Mutational analysis of a minibinder against a Flavobacterium lipid-binding hydrolase

The target is a lipid-binding hydrolase from Flavobacterium.

Target sequence: MREIYFFMKKYYYLIITAFLLISCTEDVKFNTPAFQGLKNNVFWRAQNYTAYTKTNGDLIIEGGLGVDAVSLKLPSPTPKTYILGVDNLTTASYLNRFTADTPEFATGTNKGSGQIVITEFNAEKMTISGTFRFNAPNTDDKDLENPSVTFTEGVFYKIPYTPTANF

Starting binder sequence: NNNDEDKFLDEELLEKLLAVLKRQGASEEDIKKVEEAAKRNTRQGIKEVIEVAEKVLKESKGDSEQDEEDRAILTFVIPLLKLQLLQ

Every judgment of binding here rests on scoring the interface of a predicted structure, so structures and outcomes alike are computed rather than measured.

(1) The first step, F76→W, enlarges an aromatic residue in the binder's fourth helix that lies against target G130, T131, V155 and Y157. The mutation is computed to be strongly unfavorable, and the starting design remains the template, the design on which the next mutation is made. The variant cannot be placed reliably on the target. Probably the strand surface around G130 accommodates a phenyl ring but not the larger indole.

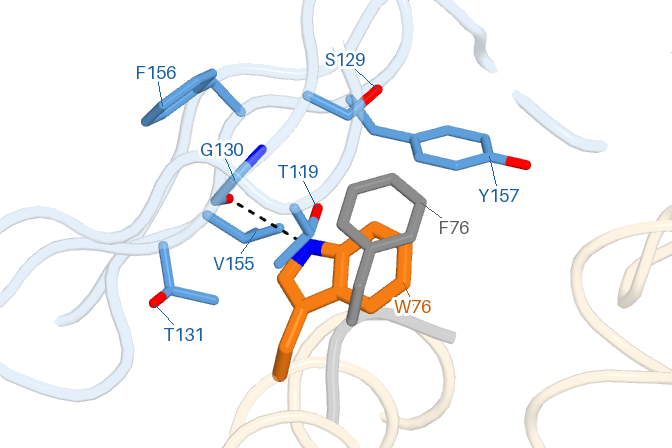
F76→W near target G130, T131, V155 and Y157, with the old side chain in gray, the new one in orange and target residues in blue. The close-ups each come from a single predicted structure, whose polar contacts are dashed; only those that persist from model to model count as bonds in the text.

(2) Binder R43, in the third helix, shares a backbone-to-backbone hydrogen bond with target E26, and R43→F makes its side chain aromatic. The variant is inferior by the score and is set aside. Its binding mode is uncertain. Phenylalanine could in principle make the same backbone bond, so that contact does not explain the loss.

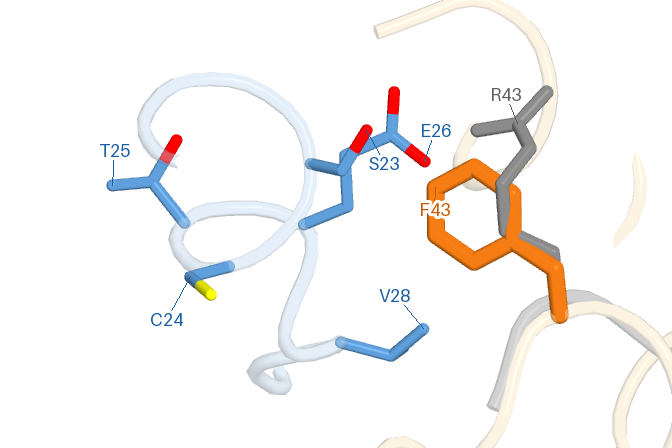
R43→F beside target T25, E26 and V28.

(3) L80→Q puts an amide in the fourth helix, where the leucine rests on target F30 and V155. This design is predicted to bind more tightly and becomes the template. Glutamine keeps both contacts and adds a hydrogen bond to target Q36. Elsewhere, binder L13 reaches target F30, and binder K82 forms a salt bridge with target E153. The site seems to suit a side chain that packs with its stem while offering a polar tip.

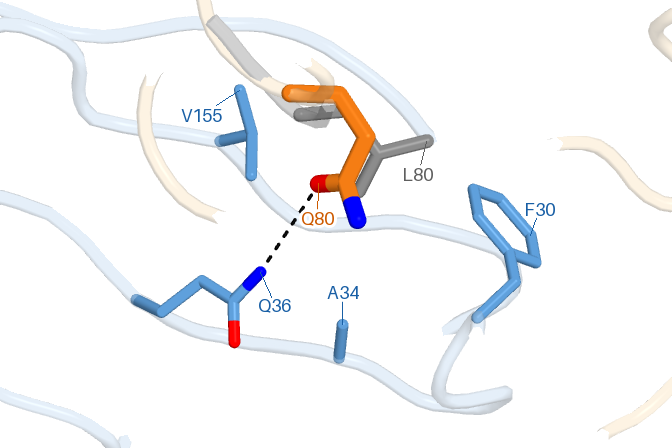
L80→Q among target F30, A34, Q36 and V155.

(4) One helical turn along, Q84→L replaces a glutamine that, in the template, hydrogen-bonds to the backbone of target K29. The mutation is expected to reduce affinity sharply and is not kept. No dependable arrangement of the complex emerges. Leucine cannot supply that side-chain bond, and it may leave a polar backbone group of the target without a partner.

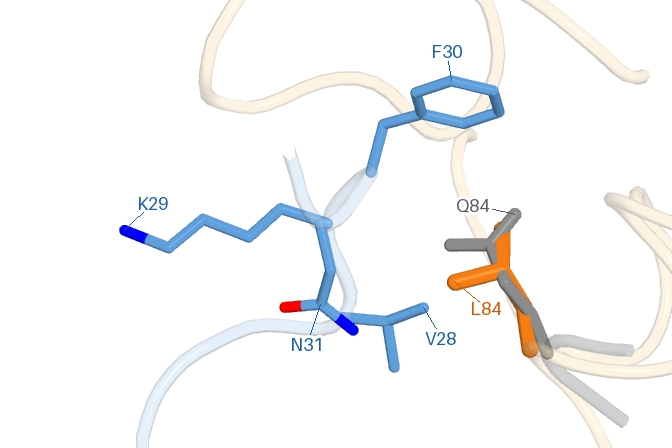
Q84→L alongside target V28, K29, F30 and N31.

(5) P79→H exchanges a proline of the fourth helix that contacts target E153 and V155. The change is computed to be favorable, and H79 joins Q80 in the template. Histidine touches only E153, while binder K82 and L83 lose their contacts with that target residue. The contacts therefore do not account for the gain. Removing proline, which lacks a backbone amide hydrogen, may benefit the helix.

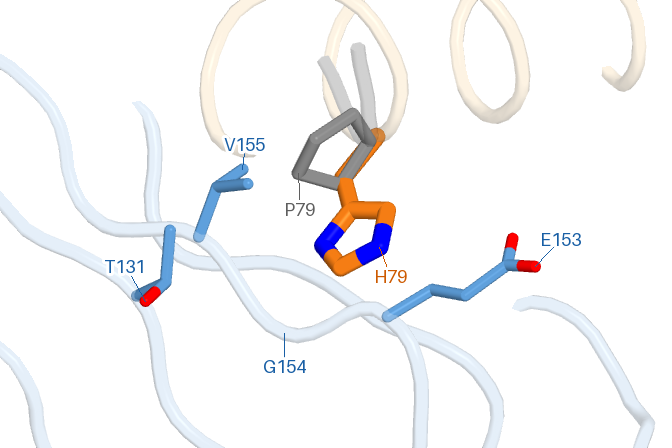
P79→H near target T131, E153, G154 and V155.

(6) At the same position, H79→N substitutes a smaller polar residue for the histidine lying against target E153. The two designs are about equal by the score, so H79 stays. Asparagine contacts target E153 and V155 and hydrogen-bonds to the backbone of G154. Binder K82 also meets E153, but binder D10 loses its salt bridge to target K158. These changes may cancel, or the absence of proline may matter more than which polar residue replaces it.

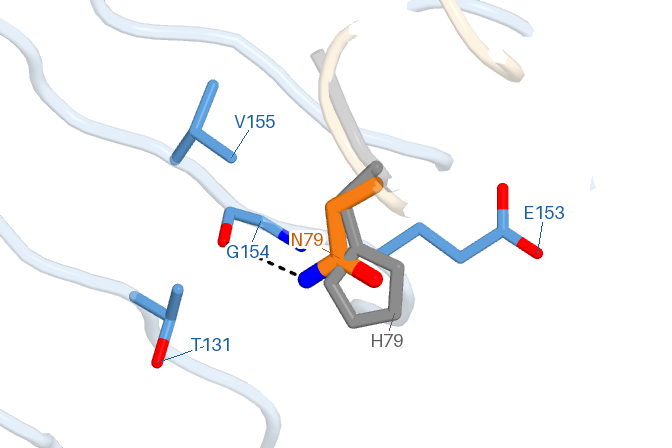
H79→N with target E153, G154 and V155.

(7) Binder D10, in the loop before the first helix, both leans on and hydrogen-bonds to target Y157, and pairs with the charge of target K158. With D10→V, the design is predicted to bind far more weakly, and aspartate is retained. The model finds no convincing placement for the variant. Valine offers neither a charge nor a side-chain hydrogen bond, which suggests that these polar interactions anchor the loop.

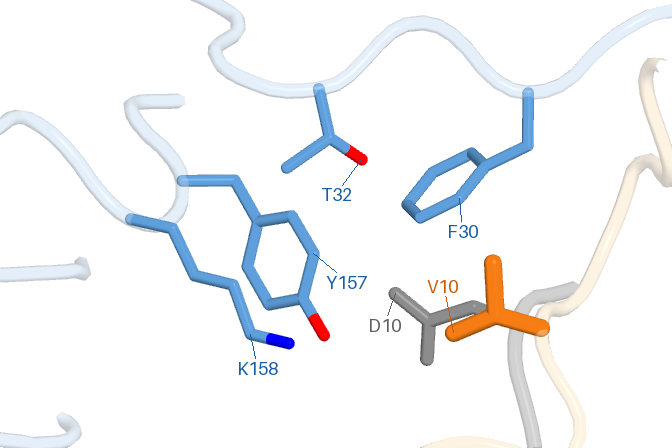
D10→V, with the variant superposed on the earlier design's pose, near target F30, Y157 and K158.

(8) F76→Y adds a hydroxyl to the binder ring that covers target G130, T131, V155 and Y157. The result is markedly inferior by the score, leaving the template unchanged. Tyrosine touches the same residues, but the hydrogen bond from binder Q80 to target Q36 disappears. Together with the tryptophan result, this suggests a close-fitting site where extra bulk or polarity disturbs the seating of the helix.

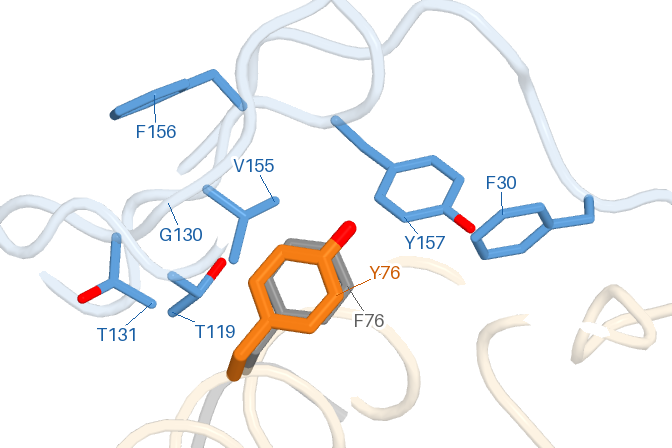
F76→Y against target G130, T131, V155 and Y157.

(9) I73→F introduces a ring in the fourth helix where isoleucine only grazes target T119. A large reduction in affinity is expected, and I73 is kept. Phenylalanine contacts target Y157, and the binder shifts. Hydrogen bonds from binder K7 to target F30 and from binder D10 to target Y157 are lost, as is the packing of binder F8 against target V28. Binder L9 now meets F30, while binder E69 presses against the like-charged target E120. The ring apparently gains its contact at the expense of the wider interface.

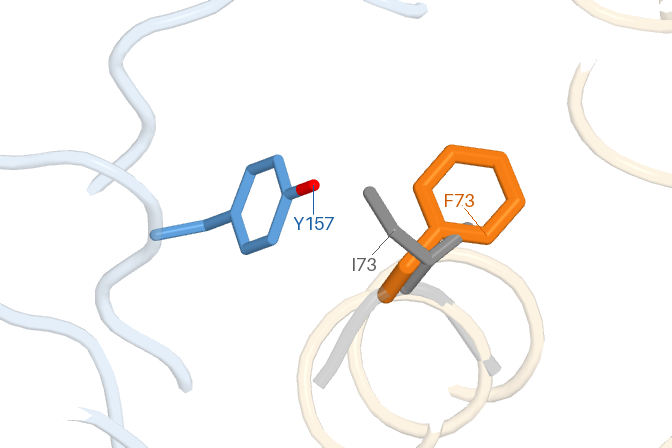
I73→F beside target Y157, with the old binder superposed on the new pose.

(10) This step combines E5→D in the binder's N-terminal loop with E69→Q in its fourth helix; neither glutamate has a persistent target contact. The pair is expected to enhance affinity, and both mutations enter the template. D5 still has no lasting partner, Q69 brushes target P79, and binder I73 settles onto target T119. Removing a negative charge might ease the approach to the region around target E120, but neither mutation is tested alone, so the credit cannot be divided.

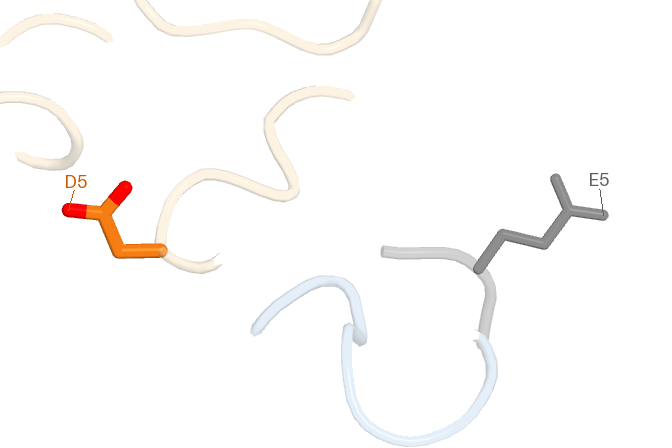
E5→D, with the old binder superposed on the new pose and no target residue near enough to draw.

(11) Q69→K and H79→N are made together in the fourth helix, where glutamine lightly touches target P79 and histidine contacts target E153. The combination is computed to be highly unfavorable, and neither mutation is carried forward. K69 finds no stable partner, N79 contacts target E153 and V155, and binder I73 leaves target T119. Because H79→N was neutral in step 6, the lysine is the likelier cause, although that test used an earlier template and a joint effect remains possible.

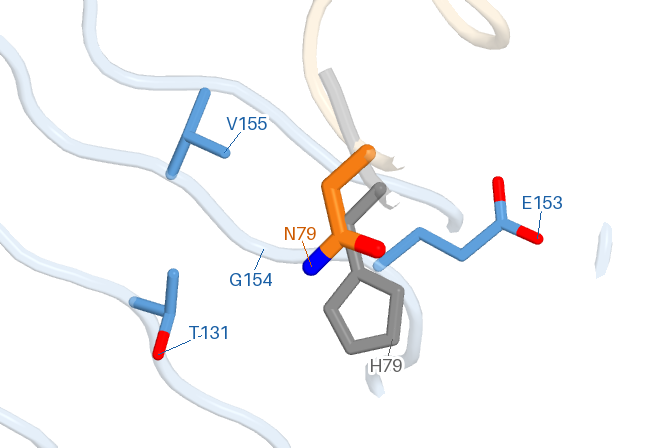
The H79→N mutation of this pair, near target E153, G154 and V155.

(12) Late in the fourth helix, binder L83 nestles among target Q36, G37, L38 and F43, and L83→I changes its shape without changing its size. Predicted binding is much weaker, so leucine stays. Isoleucine loses L38 while keeping the other contacts. Branching closer to the backbone probably prevents it from filling this patch as leucine does.

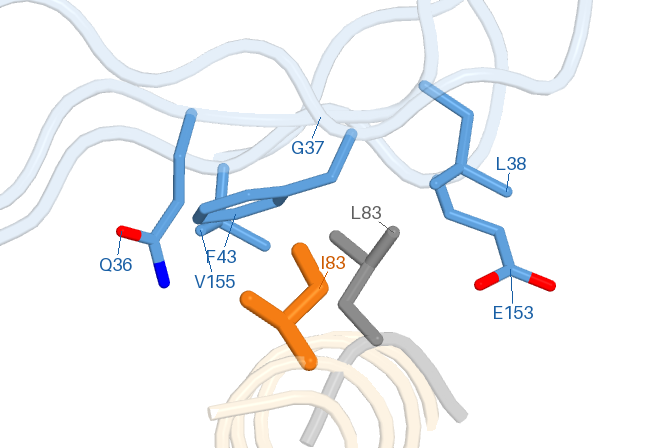
L83→I among target Q36, G37, L38 and F43.

(13) K16→H replaces a lysine of the first helix that forms a salt bridge with target E120. By the score the variant is far inferior, and it is discarded. Histidine holds no consistent contact, and the binder moves: its F76 loses target G130 and T131, and its I73 loses target T119. New contacts from binder L9, L13 and E65 to target F30, Y157 and T81, respectively, do not appear to compensate. The shorter, mostly neutral histidine probably cannot maintain a charge pair that helps orient the binder.

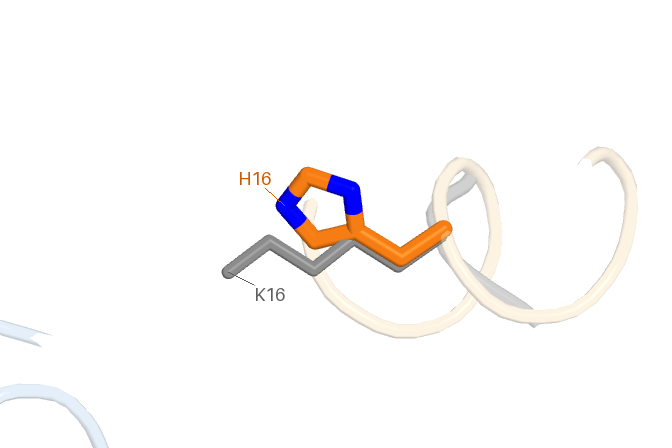
K16→H, with the old binder overlaid on the new pose and no target residue within drawing range.

(14) V49→I adds a methylene group at a third-helix position that has no sustained contact with the target. The mutation is computed to be unfavorable, and valine is retained. Isoleucine likewise makes no regular contact, yet binder I73 no longer rests on target T119. The effect is presumably indirect, perhaps arising from altered packing between the binder's helices.

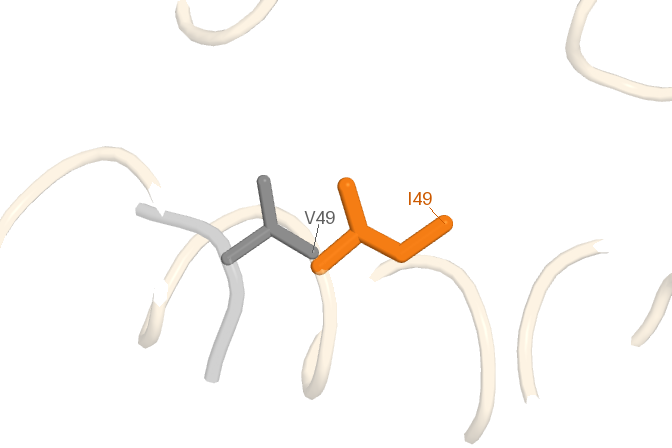
V49→I, with no target residue close enough to be shown.

(15) In the first helix, L13→H puts an imidazole in place of a leucine that lies against target Y157. This is expected to reduce affinity greatly, and the template stands. The variant has no trustworthy docked position. A polar ring is probably a poor substitute for the nonpolar surface that leucine presents to the tyrosine.

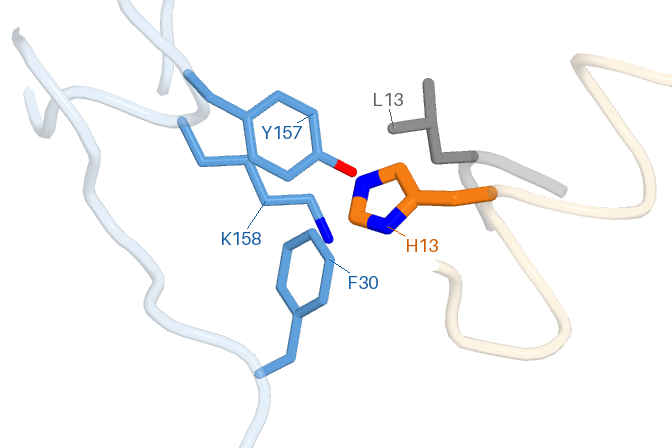
L13→H, with the variant overlaid on the earlier design's pose, near target F30, Y157 and K158.

The best design overall is the template from step 10, which carries E5→D, E69→Q, P79→H and L80→Q. It is predicted to bind far more tightly than the starting design, and its interface is modelled with confidence.

Final binder sequence: NNNDDDKFLDEELLEKLLAVLKRQGASEEDIKKVEEAAKRNTRQGIKEVIEVAEKVLKESKGDSEQDEQDRAILTFVIHQLKLQLLQ

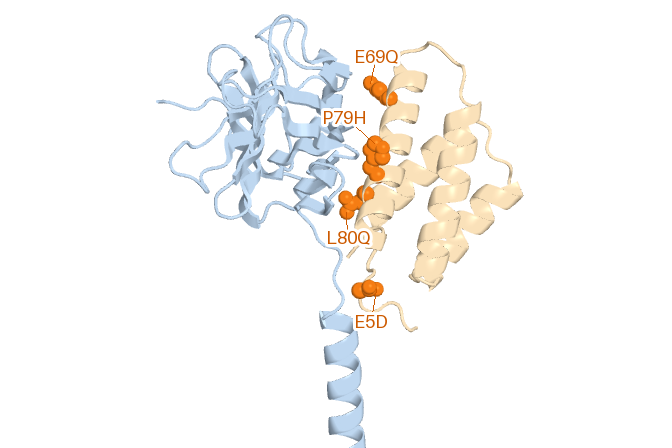
The whole final complex, with the target in pale blue, the binder in pale orange and side chains that differ from the start as orange spheres.

Against this target, the predictions favor a helix that lays closely fitted nonpolar side chains on the strands. Binder position 76 is best served by phenylalanine over target G130, T131, V155 and Y157, position 83 by leucine against target Q36, G37, L38 and F43, and position 73 by isoleucine at target T119. Polar residues are preferred alongside them: glutamine at 80 to hydrogen-bond with target Q36, histidine (or possibly asparagine) at 79 beside target E153, and glutamine over leucine at 84.

The binder's first helix and the preceding loop supply a second anchor. Here the predictions favor aspartate at 10 for target Y157 and K158, leucine at 13 against Y157, and lysine at 16 opposite target E120. They disfavor removing those charges, making 13 polar, enlarging 73 or 76, moving the branch point at 83 and, less certainly, placing lysine at 69. They also prefer binder R43 and V49 to the replacements tried, although neither contacts the target steadily in the final model.